# Minibinder variants against an Aquimarina response regulatory domain-containing protein

The target was a response regulatory domain-containing protein from Aquimarina, possibly a single domain of it.

Target sequence: MKNPLKHILLVDDSPATNFFNETVIKKCDLTQNISVALNGAEALTFFDETKSTLSTPEIIFLDINMPIMNGWEFLDNYKKLNIKNSIVILMIGSNLQPNDKEKLKNYHFIKGDSQKMLNKEFLYNIVNEHFDL

Starting binder sequence: MNRIERRYQRLLEKWERRLRRARESGESLSEIKDEFLDEALDEYQEYLQEADPEEAKEALVAYAKFYRKNFQ

Structure prediction before any mutation:
């Protein structure tokens, strides 16, 4: 089925990174909408019904190492929302520090991690694993 | 021009020549677009292992500009 998901959110402070990841997702025909947020505060607006007219993002690709509102601050606020039927995938360019790995155990909605740049195989695997399509 | 900038400029020059040949021959740009994407992302991953992340980001910005100019 073409575009089985309704909404994927990319959260990264690099416009070029967001551009290429969006381009790869579009080539996979996995989602009807792709949104981009440059920081955690921007990302949270997509989960507030008074600020967004789009369906709740079903996958959030999150860069932890953002300089403004970092991914940890996003995760703390996102956790309080208790969103159902959505998953977070961490975009990690290298190994996390041991303290950071321990912190991730507090966020049960994190369903995986990827290198900073997405590829087709990873995207298909995540969708097949976590969504009944 | 630093070493990383010379590398990605050389890659872009290669792809400019490839596009020129394709336009002259009537070759489909769709496959060239996909091949460019694959190589650009592979080169970016190499830069991340070899250079400062900020230098690697400059390459990615240049690749995004090239993509928008030629394939959108």
């Amino acid at each position: 089925m073409k575009n089985p998901l309704k909404h994927i959110l990319l959260v990264d402070d690099s416009p070029a990174t967001n551009f290429f990841n969006e381009t790869v997702i579009k080539k996979c025909d996995l989602t009807q909408n792709i949104s981009v947020a440059l920081n955690g505060a921007e990302a949270l607006t997509f989960f507030d019904e008074t600020k967004s007219t789009l369906s709740t993002p079903e996958i959030i690709f999150l860069d932890i190492n953002m300089p403004i509102m970092n991914g940890w601050e996003f995760l703390d606020n996102y956790k309080k929302l208790n969103i159902k039927n959505s998953i977070v995938i961490l975009m990690i360019g290298s190994n996390l520090q041991p303290n950071d790995k321990e912190k991730l155990k507090n966020y049960h909605f994190i369903k995986g991690d990827s290198q900073k740049m997405l590829n087709k195989e990873f995207l298909y695997n995540i969708v097949n694993e976590h969504f009944d399509l | 021009m630093n070493r990383i900038e010379r590398r990605y400029q050389r890659l872009l020059e290669k792809w400019e020549r490839r596009l020129r040949r394709a336009r002259e021959s009537g070759e489909s740009l769709s496959e060239i677009k996909d091949e460019f994407l694959d190589e650009a992302l592979d080169e970016y991953q190499e830069y991340l292992q070899e250079a400062d992340p900020e230098e690697a980001k400059e390459a990615l910005v240049a690749y995004a500009k090239f993509y928008r100019k030629n394939f959108q």

All structures and effects described here came from comparing computed models, and none was measured.

## K33Q

Replacing the binder's Lys33 with glutamine raised predicted affinity. The lysine, in helix 2, had made no consistent contact with the target, and the glutamine only grazed target Lys27. Elsewhere, binder Gln45 gained a contact with target Met117. Removing a positive charge near Lys27 may have eased repulsion. This variant became the template, the design on which further replacements were made.

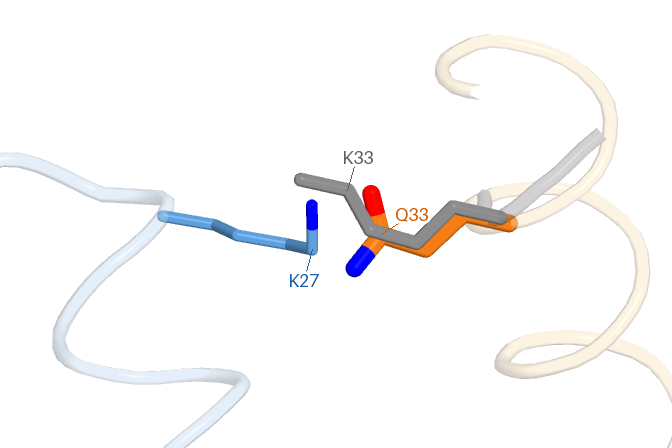
K33Q beside target Lys27, with the old side chain gray, the new one orange and target residues blue. Here and below, any dashes link polar atoms that lie close in one sampled model; a bond that most other predictions lack is treated as absent in the text.

## Q45K/A64V

The predicted effect of Q45K/A64V was negative. In helix 2, Gln45 had rested against target Gln115 and Met117, whereas lysine kept only a faint contact with Gln115. In helix 3, Val64 retained the alanine's contacts with target Phe19 and Phe20 and added Ala16. Binder Gln33, Asp34 and Leu37 gained interactions, while Tyr67 lost target Phe20. A lysine near target Lys116 could have been repelled, but this pair did not separate the two replacements.

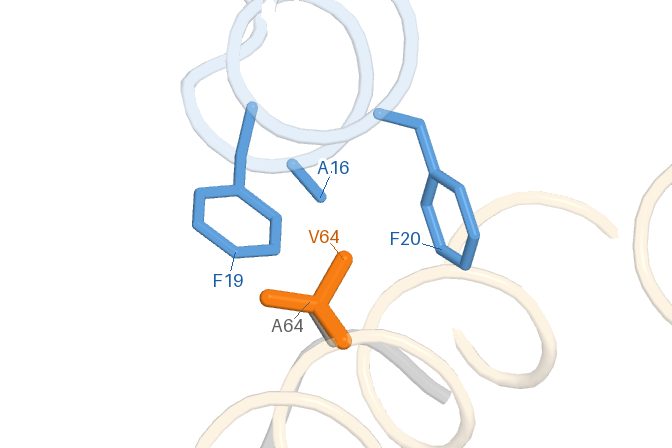
A64V with target Ala16, Phe19 and Phe20.

## L60A

With L60A, predicted affinity was much lower. Leu60, in binder helix 3, had bridged target Ala16, Thr17, Phe20 and Met117, and with alanine the model could not place the binder reliably. A methyl group was probably too small to fill this largely nonpolar space.

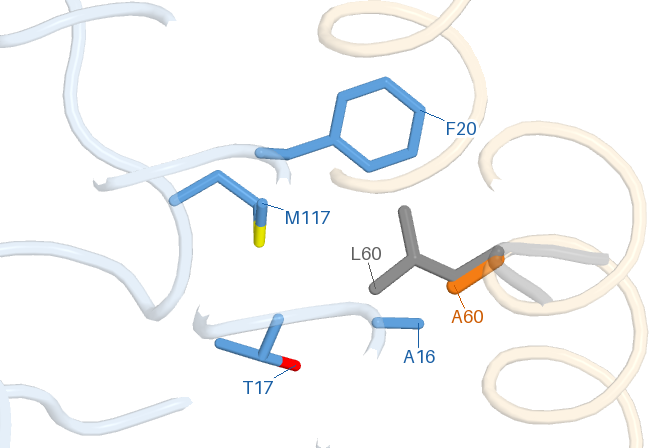
L60A, overlaid on the template's pose, with target Ala16, Thr17, Phe20 and Met117.

## Y44V/Q45S

Y44V/Q45S, in helix 2, lowered predicted affinity. Binder Tyr44 had lain against target Met117, which valine scarcely reached. Ser45 formed a hydrogen bond with target Gln115 but gave up the glutamine's contact with Met117, and binder Tyr67 lost target Phe20. Both shorter side chains thus withdrew from the methionine, a loss the hydrogen bond apparently did not offset.

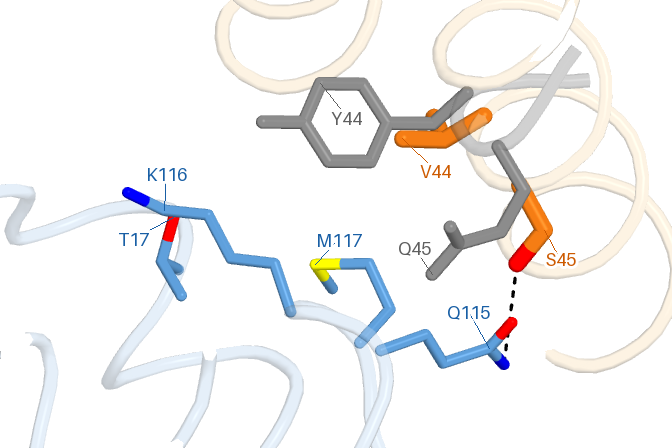
Y44V/Q45S with target Thr17, Gln115, Lys116 and Met117.

## Y63L/R68S

Y63L/R68S had a strongly negative predicted effect. In binder helix 3, Tyr63 had contacted target Phe20 and Arg68 had contacted target Phe19, but the variant yielded no dependable binding arrangement. Losing an aromatic ring and a long side chain may have uncovered both phenylalanines, although the share of each replacement was unknown.

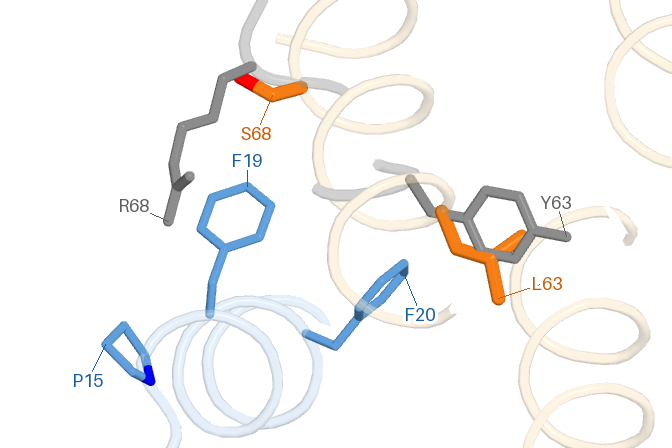
Y63L/R68S with target Pro15, Phe19 and Phe20.

## Q45E

Predicted affinity was higher with Q45E. Where binder Gln45 had touched target Gln115 and Met117, glutamate lay against target Lys116 and formed a salt bridge with it. Binder Leu60 lost its contact with Met117. Because the two side chains are nearly the same size, the negative charge was the likely source of the gain. Q45E joined K33Q in the template.

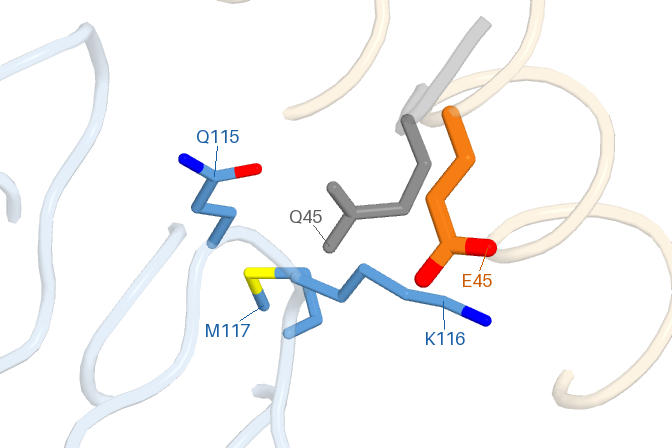
Q45E with target Gln115, Lys116 and Met117.

## Y63G

Y63G reduced predicted affinity sharply. Glycine left almost nothing of the contact between binder Tyr63 and target Phe20. Binder Glu45 and Leu48 gained contacts along the target loop from Gln115 to Met117, while Ala64 lost target Ala16. This single replacement showed that position 63 mattered by itself, probably because the ring covered Phe20. Glycine may also have destabilized helix 3.

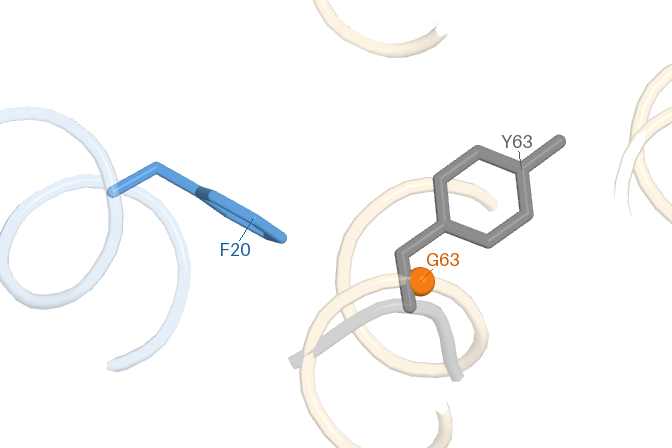
Y63G with target Phe20.

## L37K/L41Y

For L37K/L41Y, predicted affinity was far lower. Both leucines in binder helix 2 had touched target Phe20, with Leu37 also reaching Lys27 and Leu41 reaching Met117. The variant's position on the target was too uncertain to assign contacts. Lys37 would have put a positive charge beside Lys27, and the rigid tyrosine might have crowded the site, but neither was tested alone.

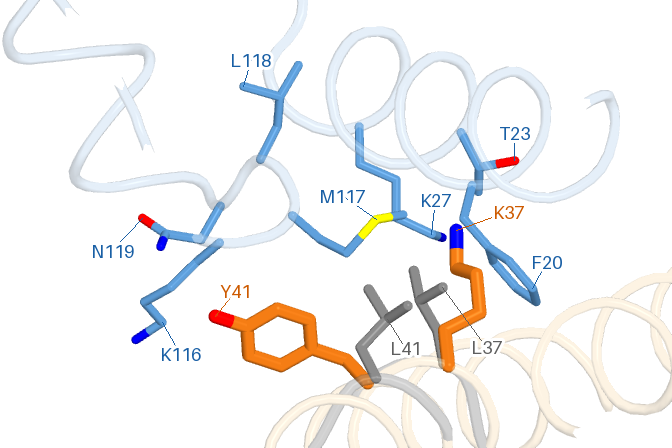
L37K/L41Y, overlaid on the template's pose, with target Phe20, Thr23, Lys27 and Lys116 through Asn119.

## R68E

The predicted effect of R68E was negative. Both arginine and glutamate at this helix 3 position touched target Phe19, so the contacts did not explain the decline. Arginine's longer chain and positive charge may have suited the aromatic ring better.

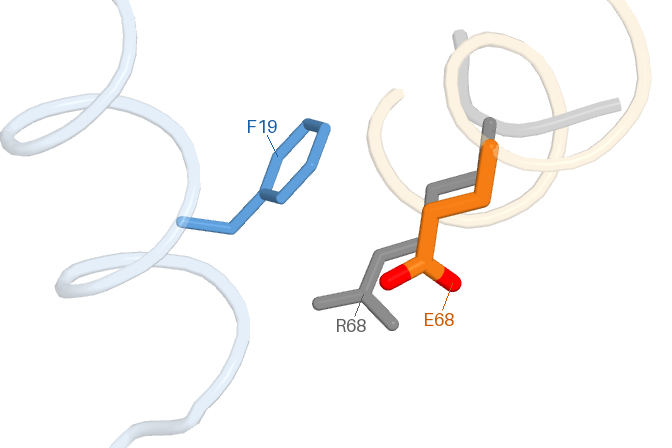
R68E with target Phe19.

## E45I

Predicted affinity fell steeply with E45I. Binder Glu45 had held target Lys116 through side-chain contact and a salt bridge, while isoleucine touched Met117 instead. A nonpolar contact with the methionine was apparently a poor substitute for the charge pair, in line with the earlier gain from Q45E.

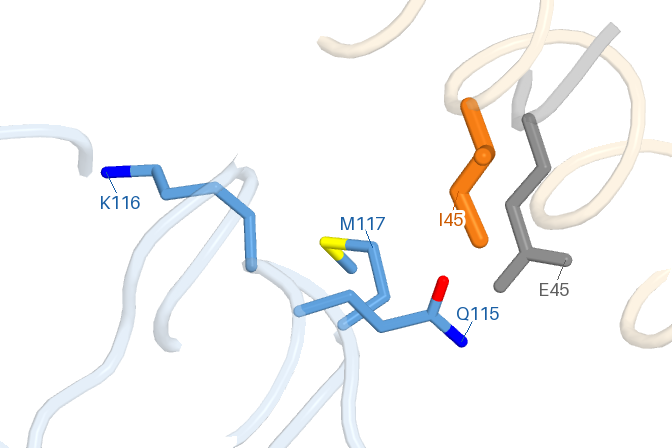
E45I with target Gln115, Lys116 and Met117.

## L60V

L60V gave much lower predicted affinity. In the template, binder Leu60 had nestled against target Ala16, Thr17 and Phe20, but no trustworthy complex emerged with valine. Together with L60A, this suggested that a nonpolar side chain was insufficient here without leucine's reach.

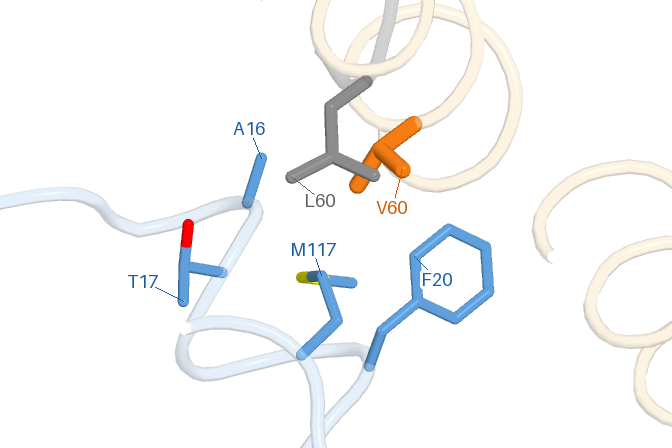
L60V with target Ala16, Thr17, Phe20 and Met117.

## Q72L

The predicted effect of Q72L was neutral. At the binder's C-terminus, just beyond helix 3, glutamine and leucine both contacted target Phe19. This end of the chain seemed to tolerate either a polar or a nonpolar side chain, and the template kept Gln72.

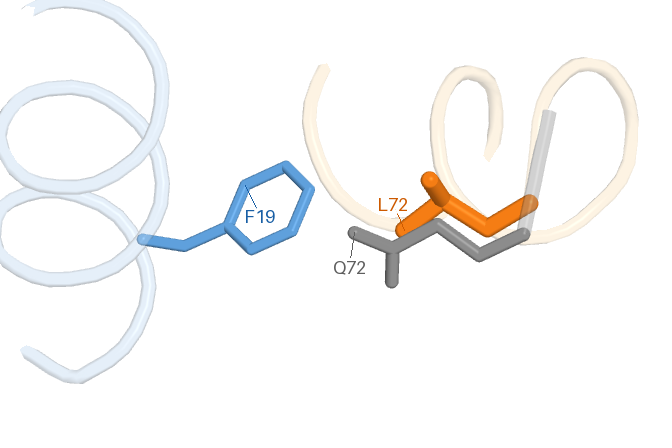
Q72L with target Phe19.

## L41R

L41R had a positive predicted effect. Binder Leu41 had contacted target Phe20 and Met117, whereas arginine kept Met117 and extended to Asn119. Along helix 2, Ser30 and Gln33 gained hydrogen bonds to target Lys27, and Asp34 gained a salt bridge with target Lys120. Binder Glu45 no longer lay against target Lys116, and Ala64 lost target Ala16.

Arginine's flexible hydrocarbon stem could plausibly cover the methionine while its tip reached a more polar edge. The added polar bonds along the helix may also have contributed. L41R was carried into the template.

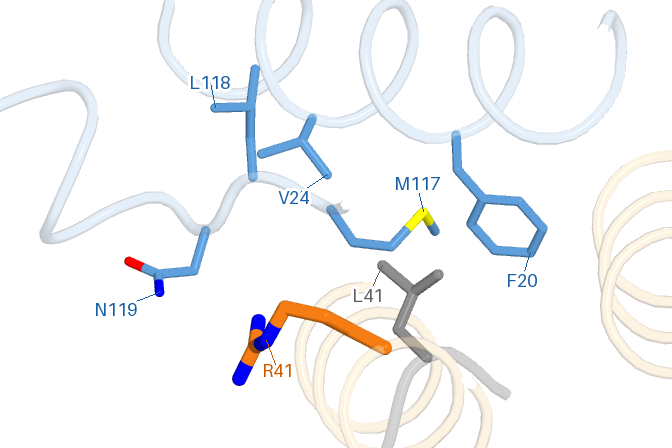
L41R with target Phe20, Val24, Met117, Leu118 and Asn119.

## L60A/Y63E

Predicted affinity was far lower for L60A/Y63E. Binder Leu60 had contacted target Ala16, Thr17, Phe20 and Met117, and Tyr63 had contacted Phe20. Without them, the model did not settle on a credible complex. L60A had already been damaging alone, so the result could not show what a charge at position 63 added.

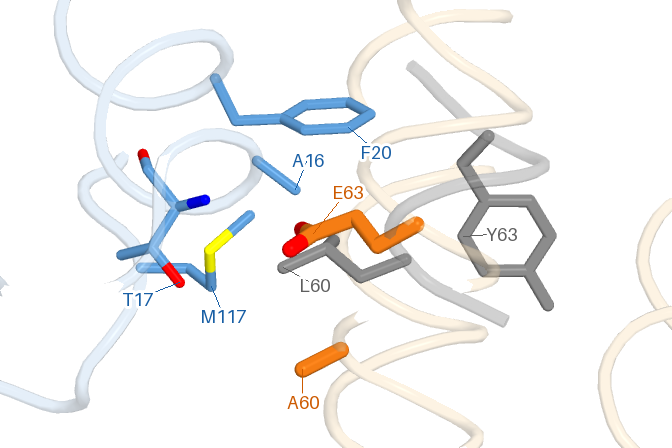
L60A/Y63E, overlaid on the template's pose, with target Ala16, Thr17, Phe20 and Met117.

## R41H/V61P

R41H/V61P produced a large negative predicted effect. Binder His41 preserved the arginine's contacts with target Met117 and Asn119 and added a hydrogen bond to the Met117 backbone. Pro61 pressed against target Ala16, which valine had only brushed. However, binder Leu60 lost Ala16, Ala40 lost target Phe20, and Ser30 lost its hydrogen bond to target Lys27. Proline may have distorted helix 3, since it cannot donate a backbone hydrogen bond, but a cost from histidine could not be excluded.

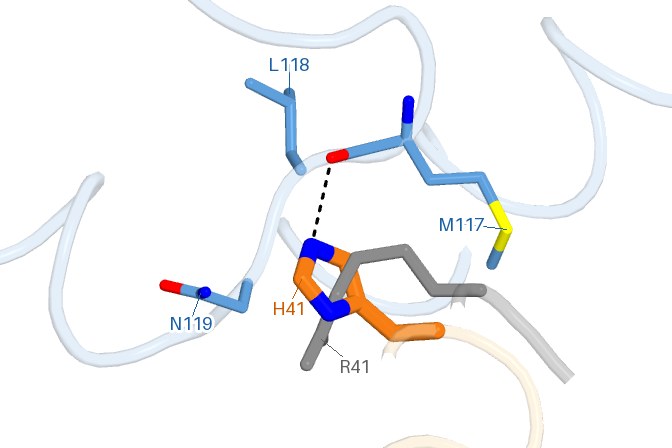
R41H with target Met117, Leu118 and Asn119.

## K57E/A64V

With K57E/A64V, predicted affinity was higher. In binder helix 3, Lys57 had lacked a stable partner, whereas glutamate formed a hydrogen bond with target Ser14. Val64 kept the alanine's contact with target Phe19 and exchanged Phe20 for Ala16. Binder Arg41 gained Phe20, while Phe36 and Ala40 lost it, and Ser30 lost its hydrogen bond to target Lys27.

The new hydrogen bond and a fuller fit near Ala16 were both plausible contributors. A64V had also appeared in the unfavorable Q45K/A64V pair, so its own effect remained unresolved. Both replacements were kept.

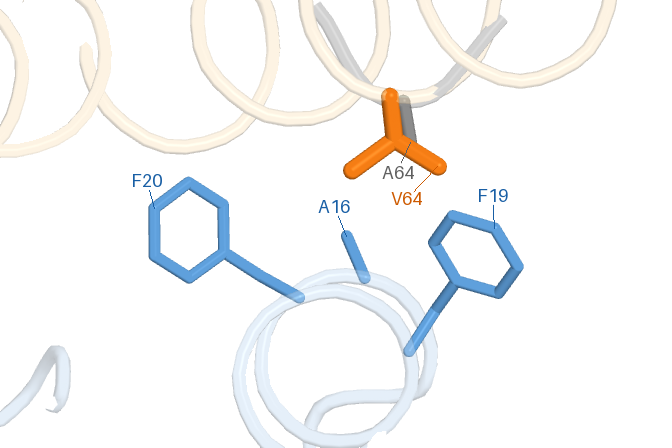
A64V with target Ala16, Phe19 and Phe20.

## The resulting design

The best design was K33Q/L41R/Q45E/K57E/A64V. Its predicted affinity was much higher than that of the starting binder, and its interface was modelled with confidence.

Final binder sequence: MNRIERRYQRLLEKWERRLRRARESGESLSEIQDEFLDEARDEYEEYLQEADPEEAEEALVAYVKFYRKNFQ

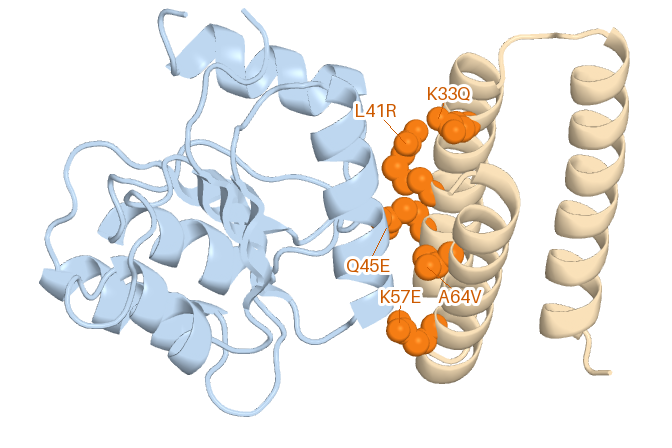
The final complex, with the target pale blue, the binder pale orange and the side chains that differ from the start shown as orange spheres.

## What the predictions favored

The predictions favored substantial side chains over the target's nonpolar patch of Ala16, Phe19, Phe20 and Met117. Binder Leu60 and Tyr63 had the clearest support from single replacements, although Tyr63 was not among the main contacts in the final model. Leu37 on Phe20 and Tyr44 on Met117 were changed only in unfavorable pairs, so the case for them was less direct. Binder Val64, Tyr67, Arg68 and Gln72 surrounded target Phe19, with arginine preferred to glutamate at 68 and little preference between glutamine and leucine at 72.

Around that patch, the predictions favored polar and acidic partners. Binder Gln33 formed a hydrogen bond with target Lys27, Asp34 paired with Lys27 and Lys120, and Glu57 bonded to Ser14. Glutamate was the best residue tried at binder position 45, though in the final model it rested against target Gln115 without the earlier Lys116 salt bridge. Position 41 favored a long, flexible arginine spanning target Phe20, Met117 and Asn119.

The clearest things to avoid were shortening binder Leu60, removing the Tyr63 side chain and replacing Glu45 with isoleucine. Binder lysines near the target's lysines also appeared unfavorable, as did proline within helix 3, though much of that evidence came from paired replacements.